Nanobody substitutions against a MerR family regulator

A surface that mixes acids with arginines poses an awkward chemical problem: a charge that suits one patch may repel the next, and burying either kind costs contact with water. The target here, a MerR HTH family regulatory protein from Flavobacteriales, presents such a surface to a nanobody. All structures and binding effects below come from computation, not experiment.

Target sequence: MNERISIEEIIRIYKIDHSFLDQLIDLELLHPETDNRIRYIIYEELPHLERFANWHYDLDINLPGIEIIHRLLNQLEDLKNQNRRLLQNVSKFENWEDAEI

Starting nanobody: QLQLQESGPGLVKPSETLSLTCTVSGGSISISGWFWGWIRQPPGKGLEWIGDIDHTGSTAYNPSLENRVTISVDTSKNQFSLKLSSVTAADTAVYYCAKITFFDSGLIDVKVRGQGTLVTVSS

The two are predicted to dock like this:
Amino acid sequence: MNERISIEEIIRIYKIDHSFLDQLIDLELLHPETDNRIRYIIYEELPHLERFANWHYDLDINLPGIEIIHRLLNQLEDLKNQNRRLLQNVSKFENWEDAEI
Amino acid sequence: QLQLQESGPGLVKPSETLSLTCTVSGGSISISGWFWGWIRQPPGKGLEWIGDIDHTGSTAYNPSLENRVTISVDTSKNQFSLKLSSVTAADTAVYYCAKITFFDSGLIDVKVRGQGTLVTVSS
């Protein structure tokens, strides 16, 4: 079982509005687990929550903006990973000059 | 806006099955983290939680009713349903469907509810 924290604890610790968390869940930006009808956020998602909260409370970004930024950051990370794989393939051919003609 | 609307027969004969459907619009029943519940209020009495279901089909029922209650979900239609078997006059009530969560204490947090539909059990 992954470490997790209940929604009520998150609200208390991070001082986040209950309605903001509910909106993140409705938009599927957070994916709570449930156990005995209590909702939990797994620790792997806490950095996402902290980022969304910073964008919303500190930078005054609305939920649609958070959705777009989150998607673009994921796409950027995917492109970085693809670029890294392509560079590894080029390195595979650096011994090409040793090949027989 | 998320809206919930109860539908079903308003009159049910004793010993038969009460059947209601809740249609959800303006939001998806398939989203994790929410519970879709049935609550009733008999005339002149308090609210009674009947049970709920999540998007996976996992149910919980009020122990006083659990031998007679079935709650189901149809995610393709964005609906969930209640069946209450072997009804008596004591089952006459206003029936509500609702989007709910639970406080850590176990108290029910009603986020959105329907207007309610009166179901009368009568010969």

Residues are numbered sequentially along each chain, not by an antibody scheme. All substitutions are in the binder's three binding loops, CDR1 to CDR3. Each mutant is made from and compared with the current lead, the best design so far.

1. Q: Binder Phe102, in CDR3, rests against target Arg37. Is predicted binding worse or better with Phe102Tyr? A: Far better, and this becomes the current lead. The ring stays against Arg37. Binder Asp52 and Ser58 gain hydrogen bonds to that arginine while Thr59 loses one, and binder Ser32 gains one to the backbone of target Pro32. The added hydroxyl shows no bond of its own, so it may help by adjusting how the loops sit.

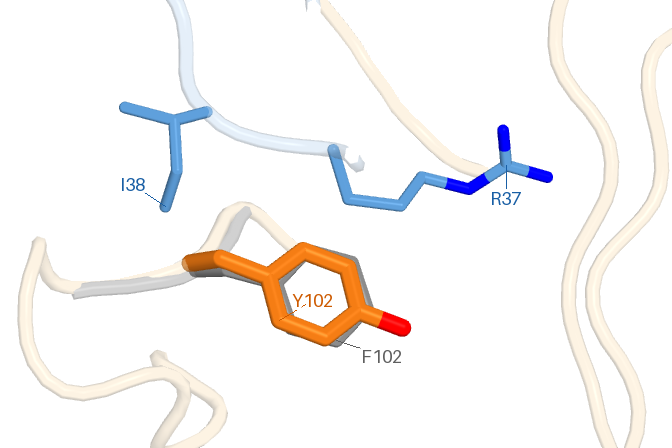
Phe102Tyr is shown with the old side chain gray, the new one orange, and target Arg37 and Ile38 blue. These views use one predicted model apiece and draw its polar contacts as dashes; the text follows the consensus of the predictions, so the two can differ.

2. Q: Binder Lys111, in CDR3, forms a salt bridge with target Asp22 and a hydrogen bond with His18. May I ask whether Lys111Arg is bad news for predicted binding? A: Yes, it is. The salt bridge survives, but the His18 bond goes, as does binder Phe103's contact with target Glu8. The longer side chain also brings its positive charge near target Arg39, which may add repulsion.

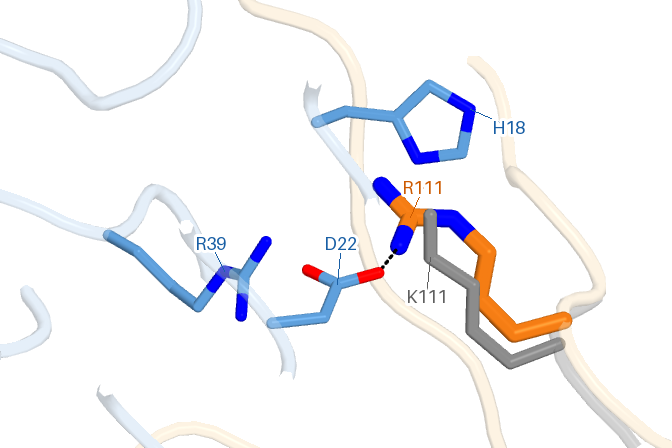
Lys111Arg is shown with target His18, Asp22 and Arg39.

3. Q: Binder Ser32 bonds to target Pro32, while binder Thr101 and Phe103 lie against target Arg39 and Glu8, respectively. Could you tell me whether Ser32Ile + Thr101Val + Phe103Met loses or gains predicted affinity? A: It loses a great deal, and no reliable complex emerges. Removing the serine hydroxyl may contribute, but the three effects cannot be separated.

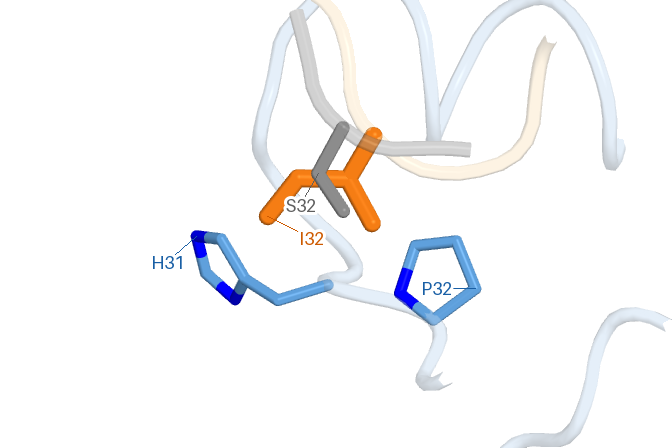
Ser32Ile is overlaid on the lead's pose beside target His31 and Pro32.

4. Q: Binder Asp54, in CDR2, has no stable partner, Thr101 meets target Arg39, and binder Lys111 holds target His18 and Asp22. Would Asp54Trp + Thr101Val + Lys111Arg bind any differently? A: Yes, more strongly in the prediction, and all three are carried forward. Trp54 spreads over target Glu33, Thr34 and Arg39, and binder Val101 keeps the Arg39 contact. Binder Arg111 retains both of lysine's partners, though its charge lies near Arg39. Since Lys111Arg alone is unfavorable, the broad tryptophan ring is the likeliest source of the gain, but this mutant does not isolate it.

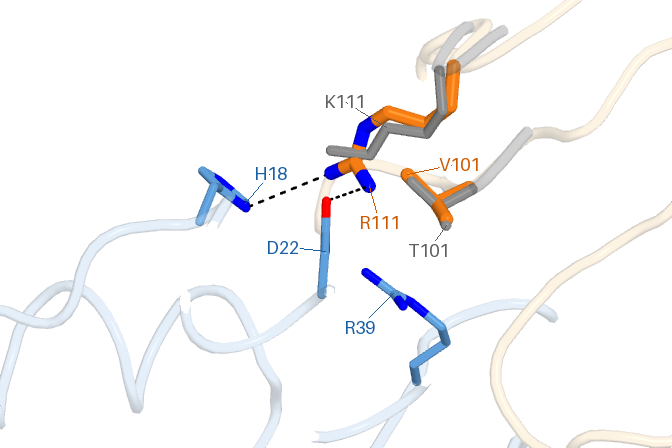
Lys111Arg and Thr101Val are shown with target His18, Asp22 and Arg39.

5. Q: Binder Tyr102 lies against target Arg37. Is modelled binding worse or better with Tyr102Asp? A: Far worse, with no dependable binding arrangement. Although an acid could pair with arginine, this position seems to need a ring's reach and flat surface.

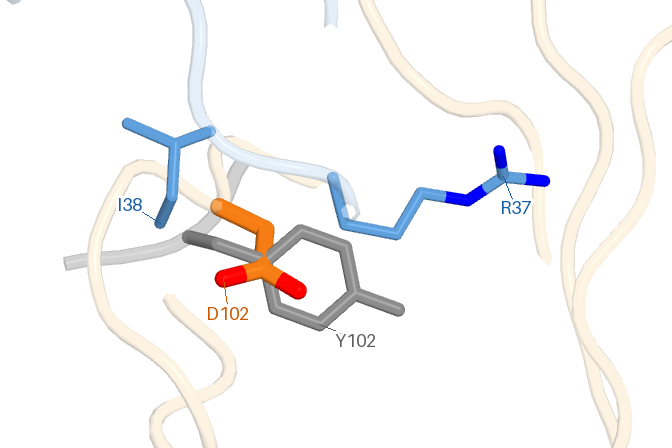
Tyr102Asp is overlaid on the lead's pose beside target Arg37 and Ile38.

6. Q: In CDR1, Ser32 bonds to target Pro32. Binder Trp34 covers target Asp22, Ile25 and Asp26, hydrogen bonding to the last, and binder Phe35 meets target Thr34, Arg37 and Arg39. Is Ser32Lys + Trp34Ile + Phe35Gln bad news for predicted binding? A: Yes, very bad, and the binder's placement becomes uncertain. Losing two aromatic rings probably strips away much of the packing.

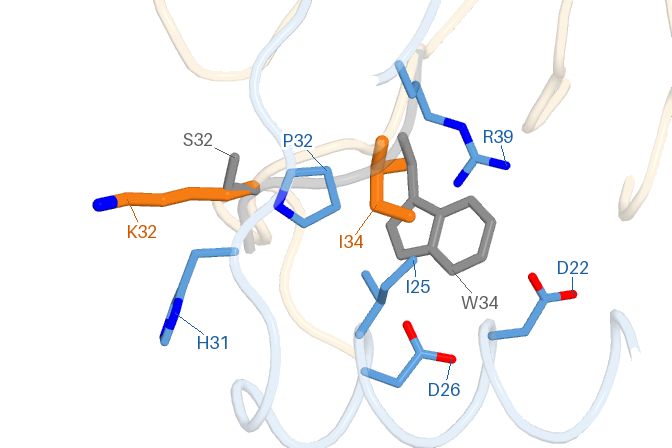
Trp34Ile and Ser32Lys are overlaid on the lead's pose beside target Asp22, Ile25, Asp26 and Pro32.

7. Q: Binder Thr59, in CDR2, only grazes target Arg37. Does Thr59Asp lose or gain predicted affinity? A: Neither, so the current lead stays. The aspartate also just brushes Arg37, apparently too peripheral to form a salt bridge.

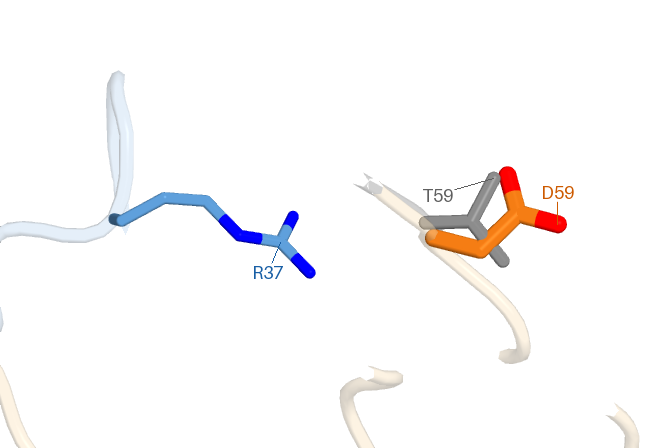
Thr59Asp is shown with target Arg37.

8. Q: Binder Ile31 contacts target Ile25, Asp26 and Glu28, binder Gly33 makes a backbone hydrogen bond with target Arg39, and binder Thr59 skims target Arg37. Would Ile31Pro + Gly33Trp + Thr59Gln bind any differently? A: Yes, far more weakly by computation, without a clear docking position. Proline's rigidity or tryptophan's bulk could distort CDR1.

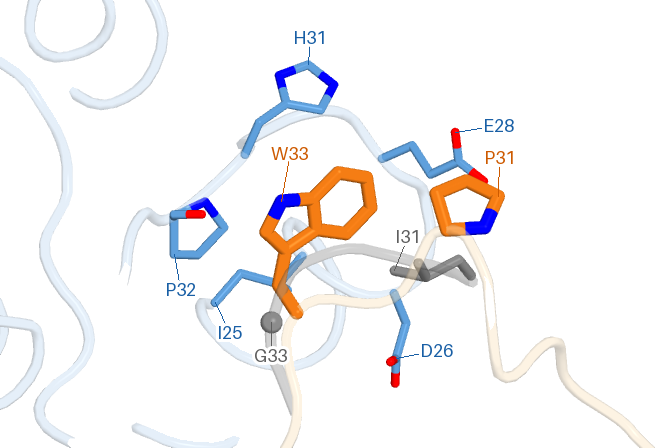
Gly33Trp and Ile31Pro are shown with target Ile25, Asp26, Glu28, His31 and Pro32.

9. Q: Binder Trp54 covers target Glu33, Thr34 and Arg39, while binder Tyr102 and, marginally, Thr59 meet target Arg37. Is predicted binding worse or better with Trp54Asn + Thr59Trp + Tyr102Asp? A: Far worse, leaving no trustworthy structure. Tyr102Asp is very damaging alone and could suffice to explain this.

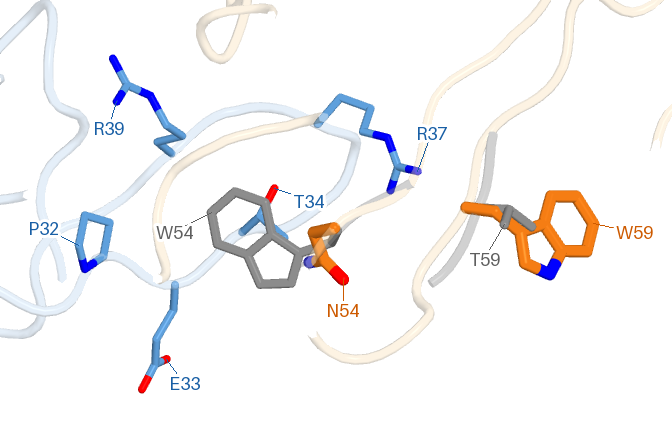
Trp54Asn and Thr59Trp are overlaid on the lead's pose beside target Glu33, Thr34, Arg37 and Arg39.

10. Q: Binder Phe35 and Trp54 share target Thr34 and Arg39 as partners, and binder Arg111 bonds to target His18 and Asp22. Might Phe35Tyr + Trp54Ile + Arg111Asn be bad news for binding? A: Yes, predicted binding falls sharply and the complex is poorly defined. Reduced packing and a missing salt bridge are plausible causes, though neither is isolated here.

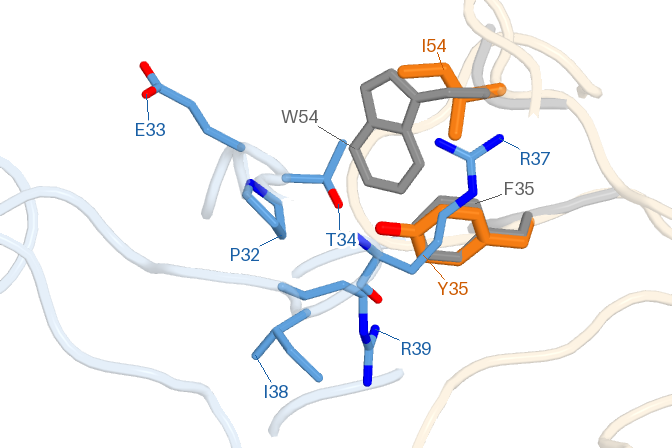
Phe35Tyr and Trp54Ile are overlaid on the lead's pose beside target Glu33, Thr34, Arg37 and Arg39.

11. Q: Binder Gly33 bonds to target Arg39, binder Asp104 bonds to target Ser6 and Glu8, and binder Ser105 has no consistent contact. Does Gly33Leu + Asp104Ser + Ser105Ile lose or gain computed affinity? A: It loses heavily, and the binder cannot be placed reliably. Crowding at position 33 and disrupted bonding at 104 may both contribute.

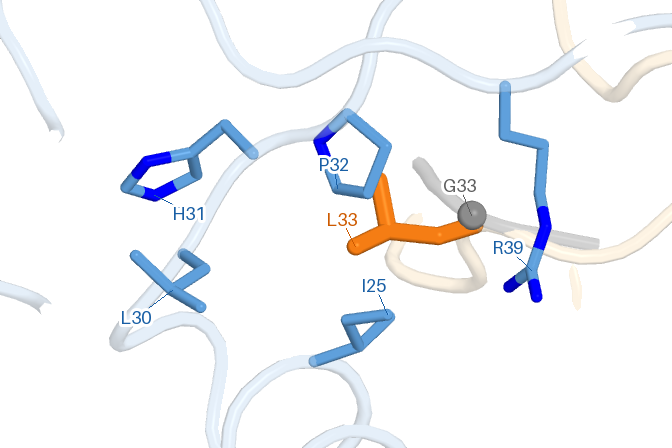
Gly33Leu is overlaid on the lead's pose beside target Ile25, Leu30, His31, Pro32 and Arg39.

12. Q: Binder Asp104 hydrogen bonds to target Ser6 and sits against target Glu8, making a backbone hydrogen bond despite their like charges. Would Asp104Leu bind any differently? A: Yes, it is expected to bind far more weakly, with no settled geometry. The aspartate's polar interactions, or its influence on loop shape, apparently outweigh any repulsion.

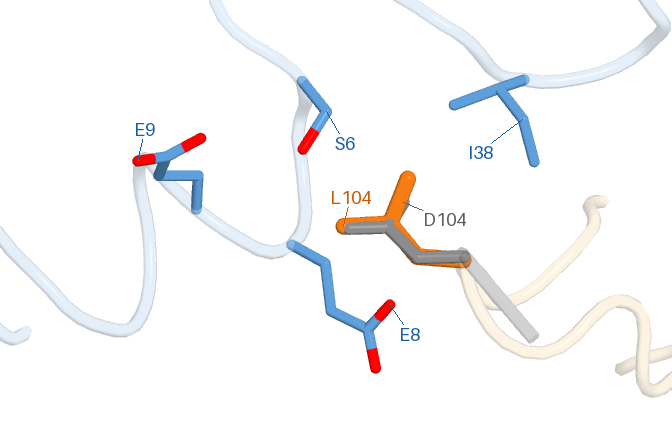
Asp104Leu is overlaid on the lead's pose beside target Ser6, Glu8, Glu9 and Ile38.

13. Q: Binder Ile31 touches target Ile25, Asp26 and Glu28, while binder Phe35 and Tyr102 both meet target Arg37. Is predicted binding worse or better with Ile31Leu + Phe35Val + Tyr102Phe? A: Far worse, and the contacts are too uncertain to read. Reversing the favorable Phe102Tyr while shrinking Phe35 probably undermines the fit around Arg37.

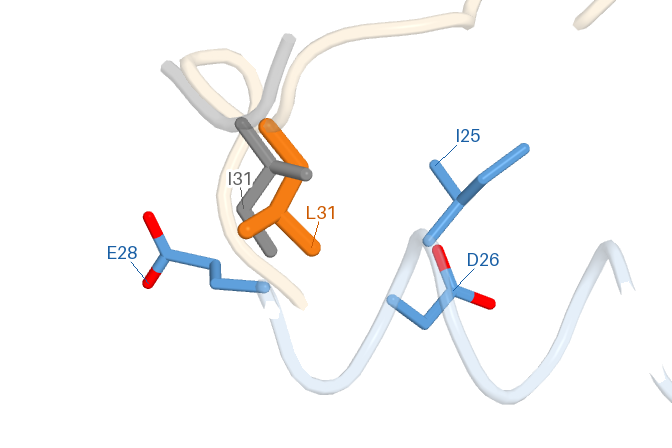
Ile31Leu is overlaid on the lead's pose beside target Ile25, Asp26 and Glu28.

14. Q: Binder Phe103 now makes only glancing contact with target Glu8 and Ile38. Is Phe103Val bad news for predicted binding? A: No, neither good nor bad, and it is not kept. Valine rests against Glu8, while binder Asp104 loses its bond to target Ser6. The ring seems dispensable, and that bond alone is unlikely to explain Asp104's importance.

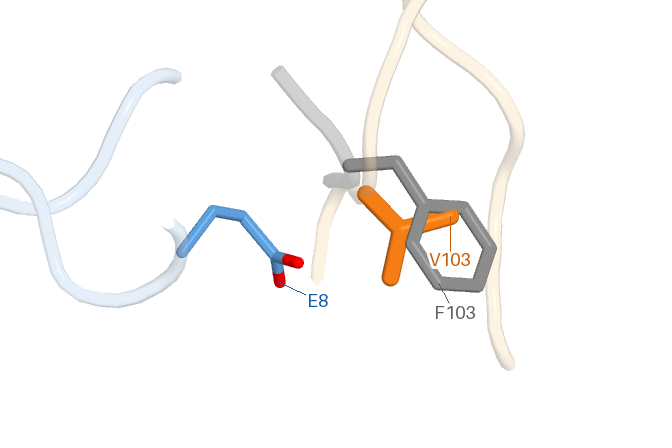
Phe103Val is shown with target Glu8.

15. Q: Binder Gly33 has a backbone hydrogen bond with target Arg39. Could you say whether Gly33Glu loses or gains predicted affinity? A: It suffers a large loss and yields no convincing complex. Mutants carrying tryptophan or leucine here fare similarly, suggesting that the loop needs glycine's small size or backbone freedom.

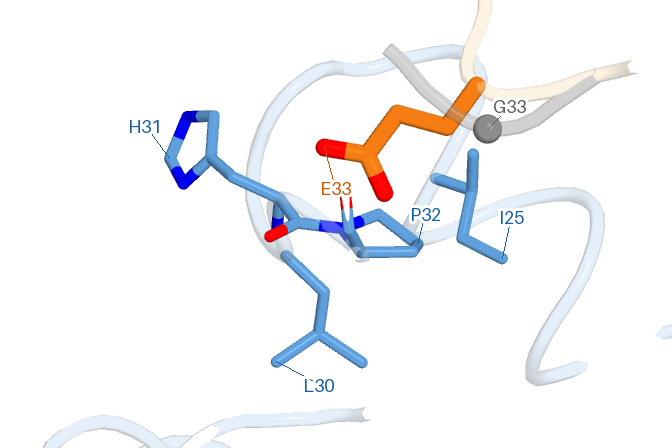
Gly33Glu is overlaid on the lead's pose beside target Ile25, Leu30, His31 and Pro32.

16. Q: Binder Ser32 bonds to target Pro32, binder Ile53 grazes target Arg37, and binder Arg111 holds target His18 and Asp22. Would Ser32Ile + Ile53Asn + Arg111Tyr bind any differently? A: Yes, more weakly in the model. Ile32 only skims target Ile25 and Pro32, and binder Asn53 remains marginal. Binder Tyr111 hydrogen bonds to both of arginine's partners and leans on Asp22. Binder Trp54 gains contact with Pro32, while binder Ile31 loses Ile25. The lost serine bond and salt bridge may outweigh the additions.

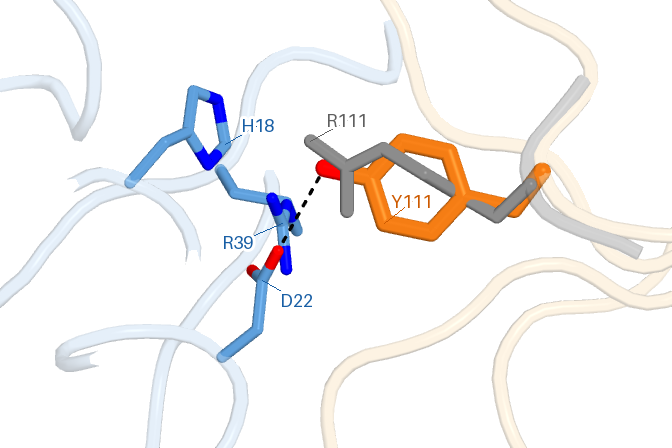
Arg111Tyr is shown with target His18, Asp22 and Arg39.

17. Q: Binder Leu107, in CDR3, has no lasting contact with the target. Is predicted binding worse or better with Leu107Asp? A: Better, and this becomes the current lead. Aspartate finds no steady partner either, so the contacts do not explain the gain.

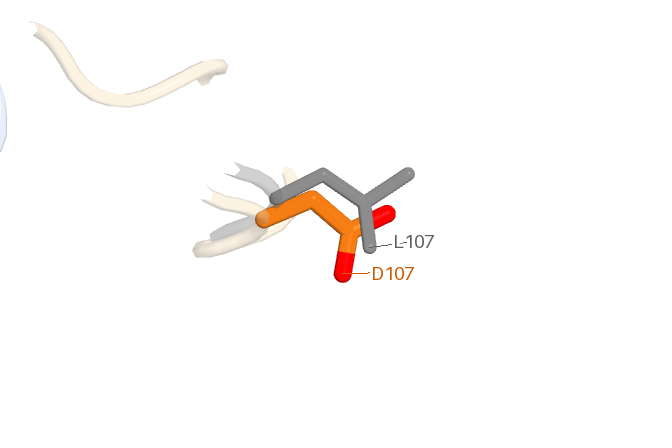
Leu107Asp is shown with no target residue near enough to draw.

18. Q: Binder Trp54 spans target Glu33, Thr34 and Arg39. May I ask whether Trp54Ile is bad news for predicted binding? A: Yes, it is. Isoleucine gives up those contacts and merely brushes target Arg37, and binder Phe103 loses its packing against target Glu8. Hydrophobicity alone seems insufficient without the ring's breadth.

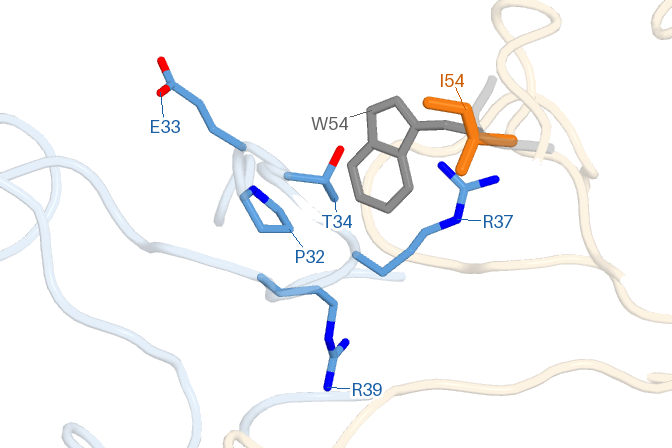
Trp54Ile is shown with target Pro32, Glu33, Thr34, Arg37 and Arg39.

19. Q: Binder Asp52, in CDR2, holds target Arg37 through a salt bridge and a backbone hydrogen bond. Does Asp52Trp lose or gain predicted affinity? A: It loses severely, and no reliable placement is found. Tryptophan removes the arginine's countercharge and probably crowds its surroundings.

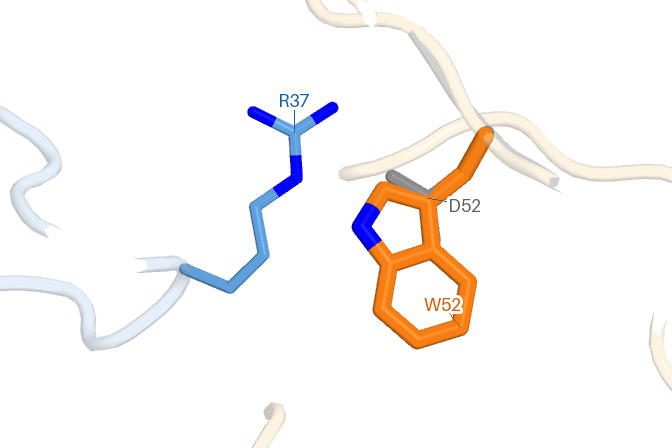
Asp52Trp is overlaid on the lead's pose beside target Arg37.

The best design overall is mutant 17, which carries Asp54Trp + Thr101Val + Phe102Tyr + Leu107Asp + Lys111Arg and is predicted to bind far better than the start, with a confidently modelled interface.

Final sequence: QLQLQESGPGLVKPSETLSLTCTVSGGSISISGWFWGWIRQPPGKGLEWIGDIWHTGSTAYNPSLENRVTISVDTSKNQFSLKLSSVTAADTAVYYCAKIVYFDSGDIDVRVRGQGTLVTVSS

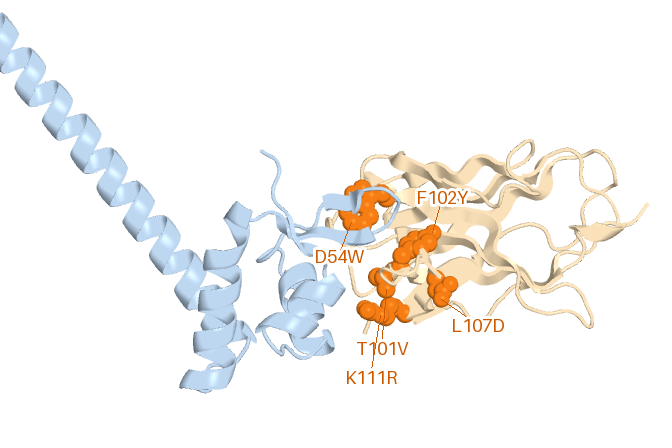
The final complex is shown with the target pale blue, the binder pale orange, and side chains that differ from the start as orange spheres.

The predictions favor a binder that surrounds the target's two interface arginines. Target Arg37 is served by an acid at binder position 52, hydrogen bonds from Ser58, and rings at 35 and 102, with tyrosine much preferred to phenylalanine at 102. Target Arg39 and its neighbors suit glycine at binder position 33 and a broad aromatic at 54.

Along the target's acidic helix, the favored designs keep hydrophobic binder Ile31 and Trp34, with Ser32 bonding nearby, although these are only changed in combinations. A positive side chain at binder position 111 pairs with target Asp22, and lysine beats arginine when compared alone. The predictions also prefer aspartate to leucine at binder positions 104 and 107, the latter for reasons unknown, while 59 tolerates aspartate and 103 valine. They argue against bulk at 33 or 52, against removing the rings at 54 or 102, and against adding an acid merely because a target arginine is close.